# Designing a minibinder against a PTS EIIA component

The target is the ascorbate-specific PTS system EIIA component from Clostridium beijerinckii.

Target sequence: MLKDMLRNNIKVIDEVSSWEEAIKIASTTLKDGGFIKEEYISAMLENVVKNGPYIVIMPGIAMPHSRPEDGVLKTGMSLLKLSKNVMFPEEKEVSLIFVLATTDPNTHLSLISELTNLLMDDESLEKMFSAKSEEEVLECIC

Starting binder sequence: MEERVEELLQELLKAEDPKEGLRAIKLLFDEVKGMDVDELQEELDEALFDVFEAFQEAAAEDDSDKYAEVVEPSINKVRELIKRAKEENQ

In silico complex, binder last:
């Protein structure tokens, strides 16, 4: 499930200029694929400004998202993997950015559950932080 | 089932790092998903979504008392919905 959702929605690049750019780039495949409206991206950025970097859920990992009514058209997920960390507010360094777009709370919780299985596996995470391509990222995901 | 839910809610309240909290939320969702709550399912899913959101907001807090203060209101909503579901299904 997680692997199929991420197929063709993974970008692996060296670095970005800012956390705002990181979220925008990570969202590109979802926007171009018809998963989200532009306003969903704006909502995610506003959430970070207003509430701080709550989406940085673990060292190196951010999980940008907003509510379905903020512009989700269909359920999807994307991943941006950076070779060099980008700085999020409050000095939080991030190199894995998972954008979540879900149509309802149940689907959101299901996706979080799947992602949590990956995040709890230290060996898989280490490989993912070292990945250099989409194929290498996908190999870390069961 | 109701007893297991309360155990998981307590684990979330006492979480000392993000992995403990995420684990508790995942297990809580799995447990609730197995319940037959019919008309209350949508409300329960929304309450669990709110728990996750509150957990994220509180995850940066170093102070355990402040962490609990942020998360507990959404946890109480889950408790109320579980109690109501039990009463309606007998």
């Amino acid at each position: 499930m997680l692997k199929d959702m991420l197929r063709n929605n993974i970008k692996v690049i060296d670095e970005v200029s800012s956390w705002e750019e990181a979220i925008k780039i990570a969202s590109t495949t979802l926007k171009d694929g018809g998963f989200i409206k532009e306003e969903y991206i704006s909502a995610m950025l506003e959430n970070v400004v207003k509430n701080g970097p709550y989406i940085v859920i673990m060292p190196g990992i951010a999980m940008p998202h907003s509510r379905p009514e903020d512009g989700v058209l269909k359920t999807g997920m994307s991943l941006l993997k950076l070779s060099k960390n980008v700085m999020f507010p409050e000095e939080k360094e991030v190199s894995l950015i998972f954008v979540l777009a879900t149509t309802d709370p149940n689907t959101h919780l299901s996706l979080i559950s799947e992602l949590t299985n990956l995040l709890m596996d230290d060996e898989s995470l280490e490989k993912m932080f070292s990945a250099k391509s989409e194929e290498e990222v996908l190999e870390c995901i069961c | 089932m109701e007893e297991r839910v309360e155990e998981l809610l307590q684990e979330l309240l006492k979480a000392e790092d993000p992995k403990e909290g995420l684990r508790a939320i995942k297990l809580l969702f799995d447990e609730v998903k197995g319940m037959d709550v019919d008309e209350l399912q949508e409300e329960l899913d929304e309450a669990l979504f709110d728990v996750f959101e509150a957990f994220q907001e509180a995850a940066a807090e170093d102070d355990s008392d402040k962490y609990a203060e942020v998360v507990e209101p959404s946890i109480n909503k889950v408790r109320e919905l579980i109690k109501r579901a039990k009463e309606e299904n007998q």

Every structure described here, and every gain, loss or lack of change, is a computational estimate and not a measurement.

## 1. Lys19 to Gln and Leu22 to Gln

Mutating the binder's Lys19 and Leu22 to Gln is expected to hurt. Both sit in helix 2, where Lys19 lies against the target's Met58 and Met120 and forms a salt bridge with its Asp122. Leu22 only grazes the target's Ile57, Met58, Thr116 and Leu119. The variant cannot be placed reliably, but losing a charge pair and putting an amide beside a greasy patch are both plausible costs.

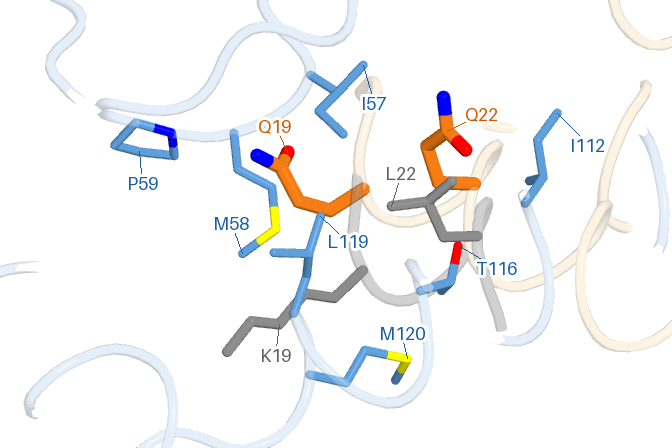
Lys19 to Gln and Leu22 to Gln near the target's Ile57, Met58, Leu119 and Met120, with old side chains gray, new ones orange and target residues blue. These views use one predicted model apiece and draw its polar contacts as dashes; the discussion ignores those that don't recur across predictions.

## 2. Leu22 to Ile and Glu46 to Phe

With binder Leu22 changed to Ile and Glu46 to Phe, the modelled interaction gets weaker. Glu46, in helix 3, rests on the target's Pro105 in the starting design. Ile keeps position 22 hydrophobic but branches closer to the backbone, while Phe replaces an acid with a bulky ring. No dependable pose emerges to show which matters.

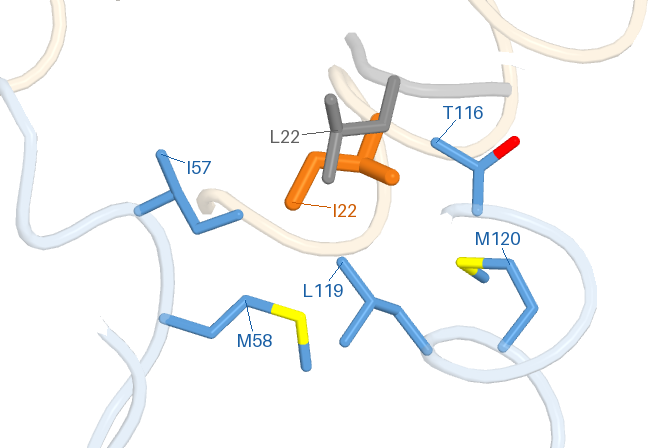
Leu22 to Ile beside the target's Ile57, Met58, Thr116, Leu119 and Met120.

## 3. Leu22 to Arg and Phe49 to Met

This variant takes binder Leu22 to Arg and Phe49 to Met, and predicted binding weakens. The ring of Phe49, in helix 3, lies against the target's Arg67, Pro105 and His108. Flexible Met may fill that space less well, and Arg brings a charge to a largely nonpolar patch. Both are inferences, since the variant's position on the target is uncertain.

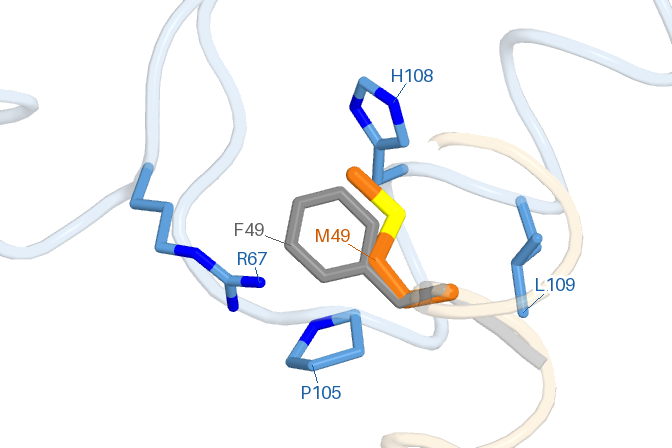
Phe49 to Met near the target's Arg67, Pro105, His108 and Leu109, with the variant laid onto the earlier design's pose.

## 4. Leu22 to Ser and Glu46 to Tyr

Changing binder Leu22 to Ser and Glu46 to Tyr is also expected to hurt. Ser offers little nonpolar surface to the target's Met58 and its neighbours, and Tyr removes a negative charge near the target's Arg67. Either could matter, but there is no trustworthy pose to check.

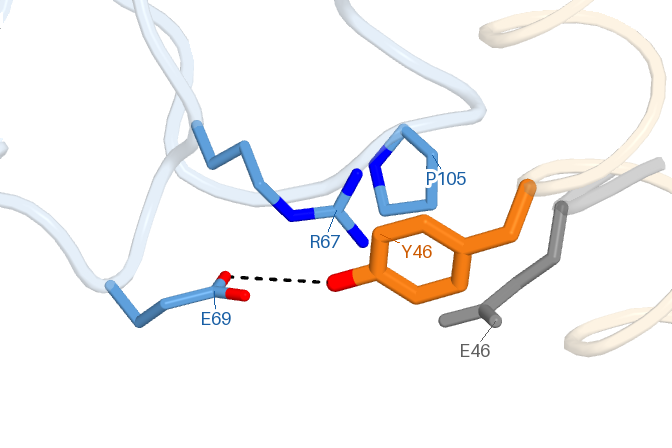
Glu46 to Tyr near the target's Arg67, Glu69 and Pro105.

## 5. Leu22 to Ile and Glu53 to Lys

The modelled interaction weakens when binder Leu22 becomes Ile and Glu53 becomes Lys. Glu53, in helix 3, hydrogen-bonds to the target's His65, and Lys cannot accept a hydrogen bond as a carboxylate does. The pose is again unresolved. Because Leu22 has never been changed alone, its share of these losses is unknown, and the starting design remains the running best.

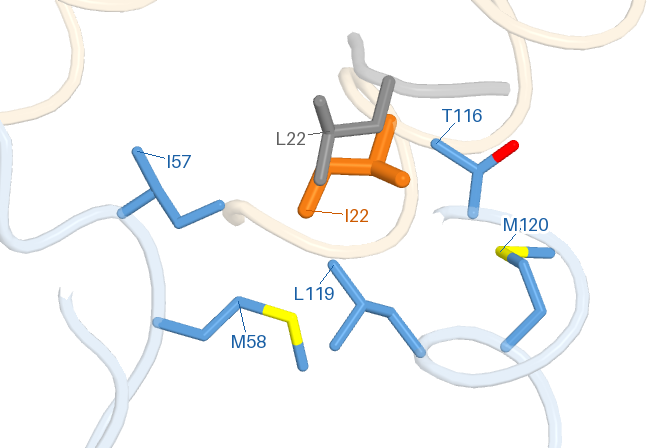
Leu22 to Ile with the target's Ile57, Met58, Thr116, Leu119 and Met120.

## 6. Gln41 to Arg and Glu57 to Gln

Mutating binder Gln41 to Arg and Glu57 to Gln, both in helix 3, is expected to help. Position 41 makes no lasting contact before or after. Glu57 skims the target's Tyr54, and neutral Gln skims its Asn51 as well.

Elsewhere, the binder's Leu22, Arg23 and Phe29 settle onto the target's Met58, Met120 and Ile112, respectively. Binder Phe29 leaves target Ser110, and binder Phe52 leaves target His108. The gain may reflect this repacking, though the mutated residues' own contacts do little to explain it. Both mutations are carried forward.

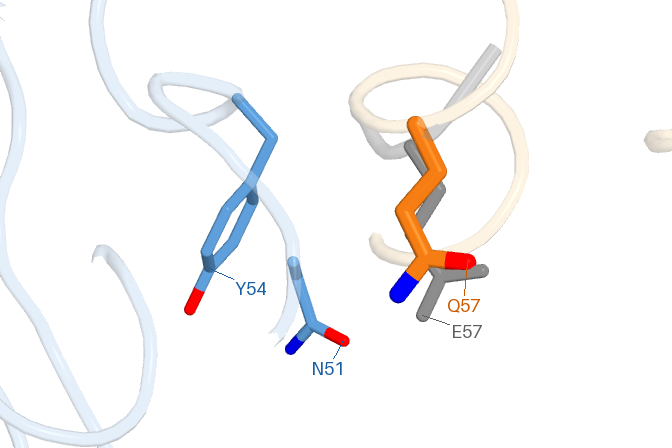
Glu57 to Gln beside the target's Asn51 and Tyr54.

## 7. Arg23 to Met and Ala59 to Leu

With binder Arg23 changed to Met and Ala59 to Leu, the modelled interaction gets stronger. Position 23, in helix 2, touches the target's Met120 either way, but an uncharged Met is plausibly the better partner for that nonpolar side chain. Position 59, in helix 3, has no consistent target contact. Binder Leu22 now also reaches target Met120, and binder Gln57 rests on target Asn51. Neither mutation can be credited alone, and both join the running best.

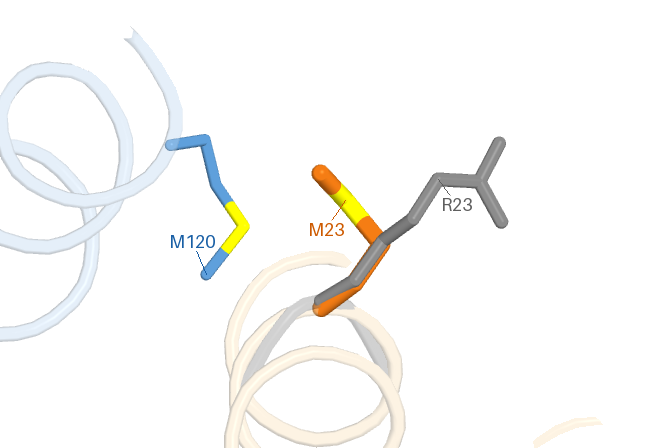
Arg23 to Met next to the target's Met120.

## 8. Leu48 to Tyr and Gln56 to Arg

Changing binder Leu48 to Tyr and Gln56 to Arg is expected to hurt badly. In the running best, these helix 3 residues sit against the target's Leu109 and Tyr54, respectively. Both replacements are larger, and one adds a charge, so crowding or poorly accommodated polar groups may be responsible. The variant has no reliable pose to confirm this.

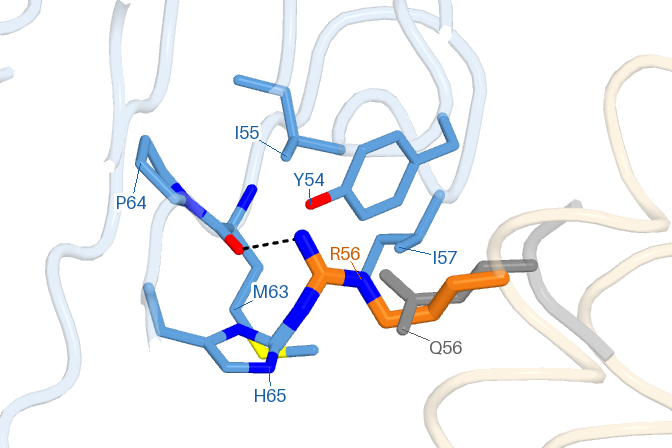
Gln56 to Arg among the target's Tyr54, Ile55, Ile57, Met63, Pro64 and His65.

## 9. Asp45 to Ala and Phe49 to Thr

Binder Asp45 becomes Ala and Phe49 becomes Thr, and predicted binding falls. Asp45, in helix 3, hydrogen-bonds to the target's Asn106 and touches its Pro105 and Leu109. Ala loses the hydrogen bond and the Leu109 contact. Thr only brushes the surface the Phe ring covered.

The salt bridges from binder Glu46 and Asp50 to target Arg67 also disappear, as does the hydrogen bond from binder Lys33 to target Ser110. The smaller side chains seem to loosen this whole region.

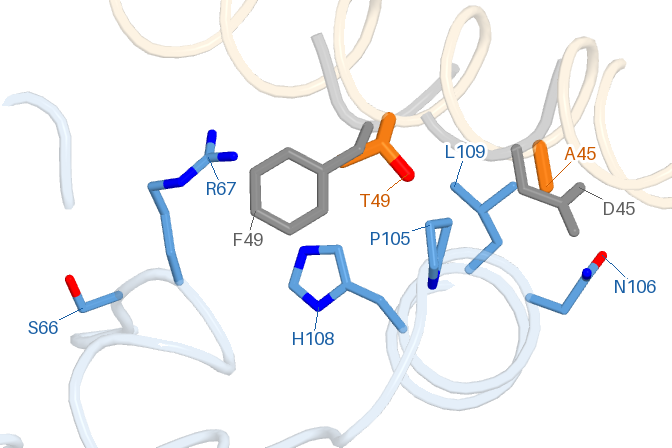
Asp45 to Ala and Phe49 to Thr near the target's Arg67, Pro105, Asn106, His108 and Leu109.

## 10. Phe52 to Tyr and Glu61 to Ser

The modelled interaction gets much weaker with binder Phe52 changed to Tyr and Glu61 to Ser. Position 61 is away from the target in both designs. At position 52, in helix 3, Tyr meets the target's Met63 and Ile112 just as Phe does, but its hydroxyl may be costly in that nonpolar setting. Binder Lys33, Asp45 and Glu46 lose their links to target Ser110, Pro105 and Arg67, respectively. The contacts only partly account for so large a drop.

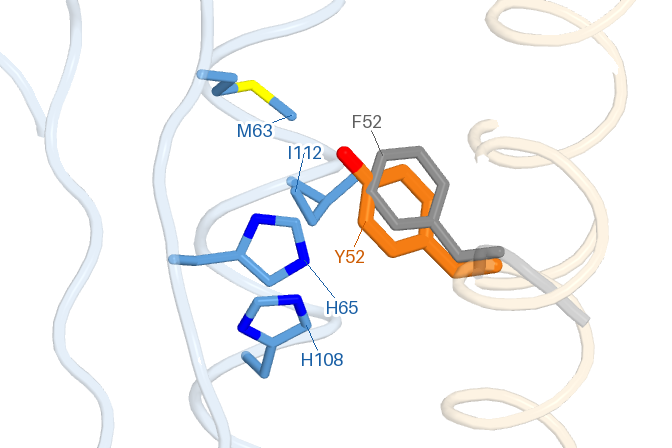
Phe52 to Tyr beside the target's Met63, His65, His108 and Ile112.

## 11. Met23 to Lys and Asp45 to Glu

Taking binder Met23 to Lys and Asp45 to Glu is expected to hurt. Lys hardly reaches the target's Met120, which fits a preference for a nonpolar residue here. Glu keeps the negative charge and still touches the target's Asn106 and Leu109, but loses the hydrogen bond and the contact with its Pro105. An extra methylene may put the carboxylate out of position.

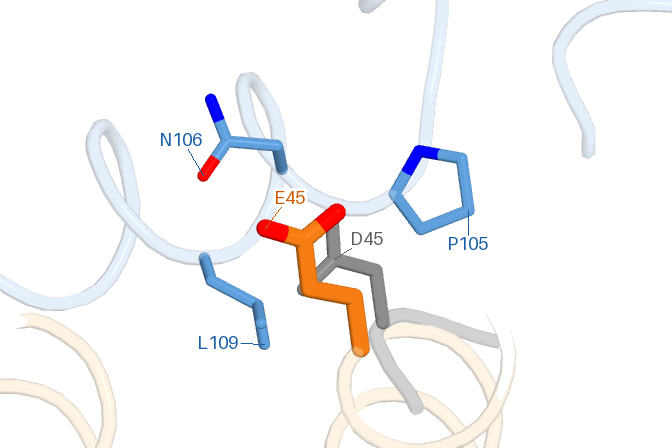
Asp45 to Glu near the target's Pro105, Asn106 and Leu109.

## 12. Lys26 to Asn and Glu53 to Phe

Binder Lys26 to Asn, together with Glu53 to Phe, sharply weakens the modelled interaction. Lys26, in helix 2, stretches across the target's Ser113, Thr116 and Asn117, whereas the shorter Asn hydrogen-bonds to Ser113 and Asn117. Phe53 gives up the hydrogen bond to the target's His65 and leans on its Tyr54.

Binder Leu59 gains target Ile57, but binder Leu22 loses target Met120, and binder Asp30 and Lys33 lose their hydrogen bonds to target Ser113 and Ser110. The new contacts apparently do not repay those they displace.

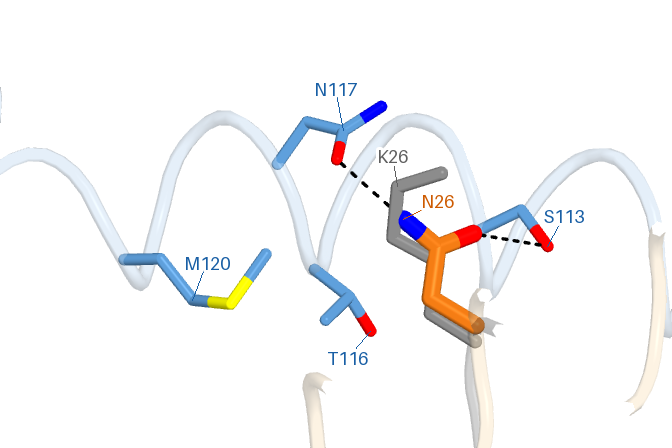
Lys26 to Asn beside the target's Ser113, Thr116, Asn117 and Met120.

## 13. Lys19 to Gln and Phe52 to Leu

A large loss is predicted when binder Lys19 becomes Gln and Phe52 becomes Leu. Gln forfeits the salt bridge to the target's Asp122 and only skims its Met120. Leu leaves the target's Met63 and Ile112 for its Pro105, His108 and Leu109.

The binder shifts as a whole, and its Leu22 and Met23 come off the target's methionine patch. This suggests that the charge at 19, the ring at 52, or both help hold the binder in register.

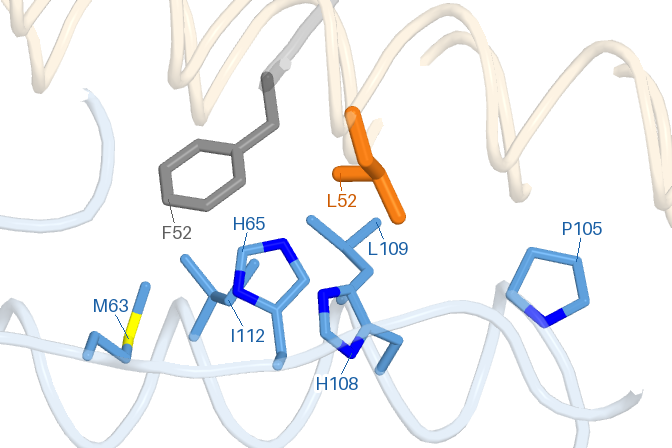
Phe52 to Leu among the target's Met63, His65, Pro105, His108, Leu109 and Ile112.

## 14. Pro18 to Phe and Asp45 to His

Mutating binder Pro18 to Phe and Asp45 to His is expected to hurt. At position 18, in helix 2, Phe makes fuller contact than Pro with the target's Ile57 and Met58. However, binder Leu22 loses Met58, perhaps displaced by the ring. His45 touches only the target's Asn106, without a hydrogen bond. Every replacement of Asp45 has now lost that bond, though always alongside another mutation.

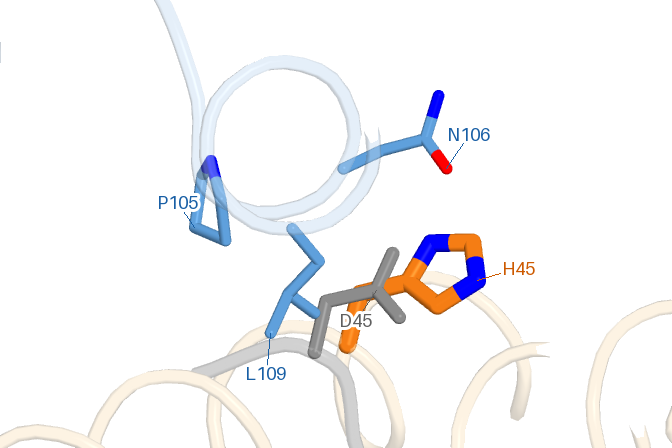
Asp45 to His near the target's Pro105, Asn106 and Leu109.

## 15. Leu27 to Lys and Phe49 to Tyr

With binder Leu27 changed to Lys and Phe49 to Tyr, the modelled interaction gets stronger. Position 27, in helix 2, makes no persistent target contact. Tyr49 keeps the ring against the target's Arg67, Pro105 and His108, and this partly polar site may accommodate a hydroxyl well.

The contacts do not explain the gain: binder Asp45, Asp50 and Gln57 actually lose interactions with target Pro105, Arg67 and Asn51, respectively. Both mutations are carried forward.

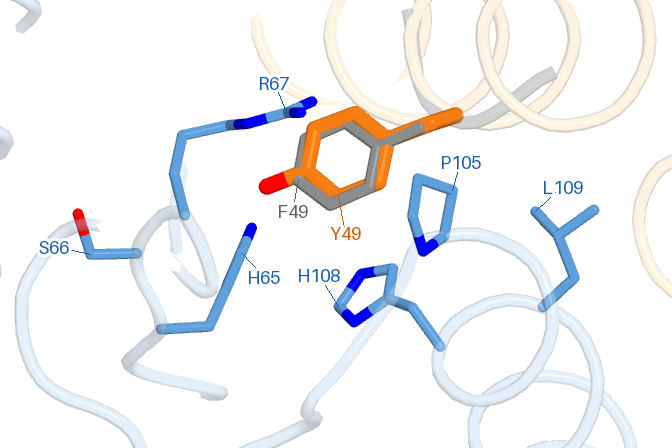
Phe49 to Tyr beside the target's His65, Ser66, Arg67, Pro105, His108 and Leu109.

## 16. Lys19 to Arg and Gln56 to Phe

Changing binder Lys19 to Arg and Gln56 to Phe weakens the modelled interaction. Arg preserves the contacts with the target's Met58 and Met120 and the salt bridge to its Asp122. Phe56 keeps the target's Ile57 but loses its Tyr54. Binder Pro18 gains packing, while binder Phe29, Asp30 and Asp45 lose target Ile112, Ser113 and Leu109, respectively. Position 56 is the likelier cause, although this variant does not isolate it.

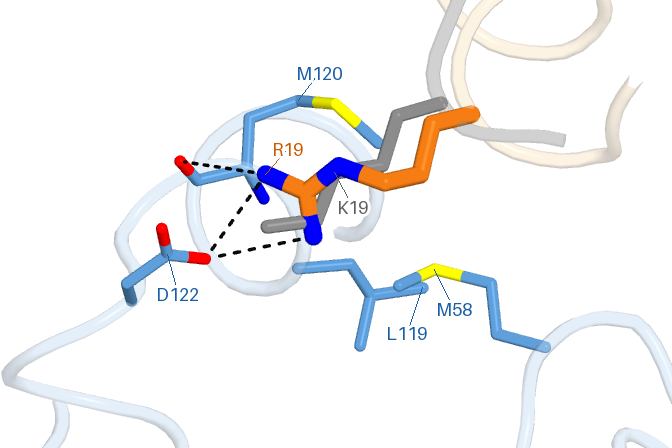
Lys19 to Arg near the target's Met58, Leu119, Met120 and Asp122.

## The final design

The best design overall is variant 15, which is predicted to bind far more strongly than the start and has a confidently modelled interface. It carries Arg23 to Met, Leu27 to Lys, Gln41 to Arg, Phe49 to Tyr, Glu57 to Gln and Ala59 to Leu.

Final binder sequence: MEERVEELLQELLKAEDPKEGLMAIKKLFDEVKGMDVDELREELDEALYDVFEAFQQALAEDDSDKYAEVVEPSINKVRELIKRAKEENQ

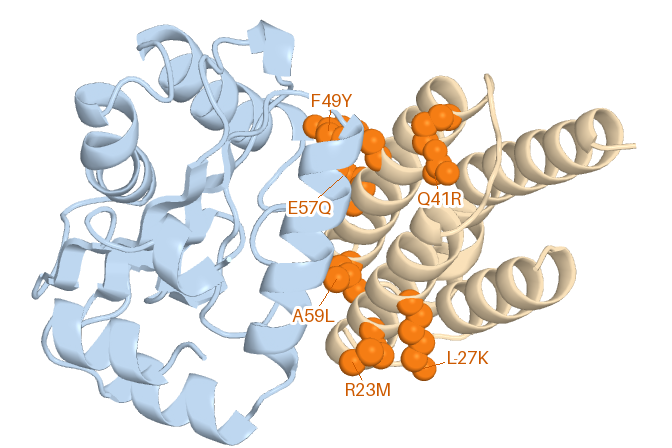
The final complex, with the target pale blue, the binder pale orange and the side chains that differ from the start as orange spheres.

## What this target wants from a binder

Mutations came in pairs, so preferences at single positions are inferences. On binder helix 2, the predictions favor nonpolar Leu22 and Met23 against the target's methionine patch, with a positive residue at 19 reaching target Asp122. They favor a long Lys26 across target Ser113, Thr116 and Asn117, Phe29 on target Leu109 and Ile112, and Asp30 bonded to target Ser113.

On helix 3, they favor an aromatic ring at 49, with Tyr in the best design, and Phe at 52 against target Met63 and Ile112. Leu48 covers target Leu109. Around this core, binder Asp45, Glu46 and Glu53 pair with target Asn106, Arg67 and His65, respectively. Binder Gln56 lies on target Tyr54 and Ile57, and binder Gln57 hydrogen-bonds to the backbone of target Asn51.

The predictions argue against removing these polar partners, losing the ring at 49, replacing Phe52 even with a similar residue, or adding bulk at 48 and 56.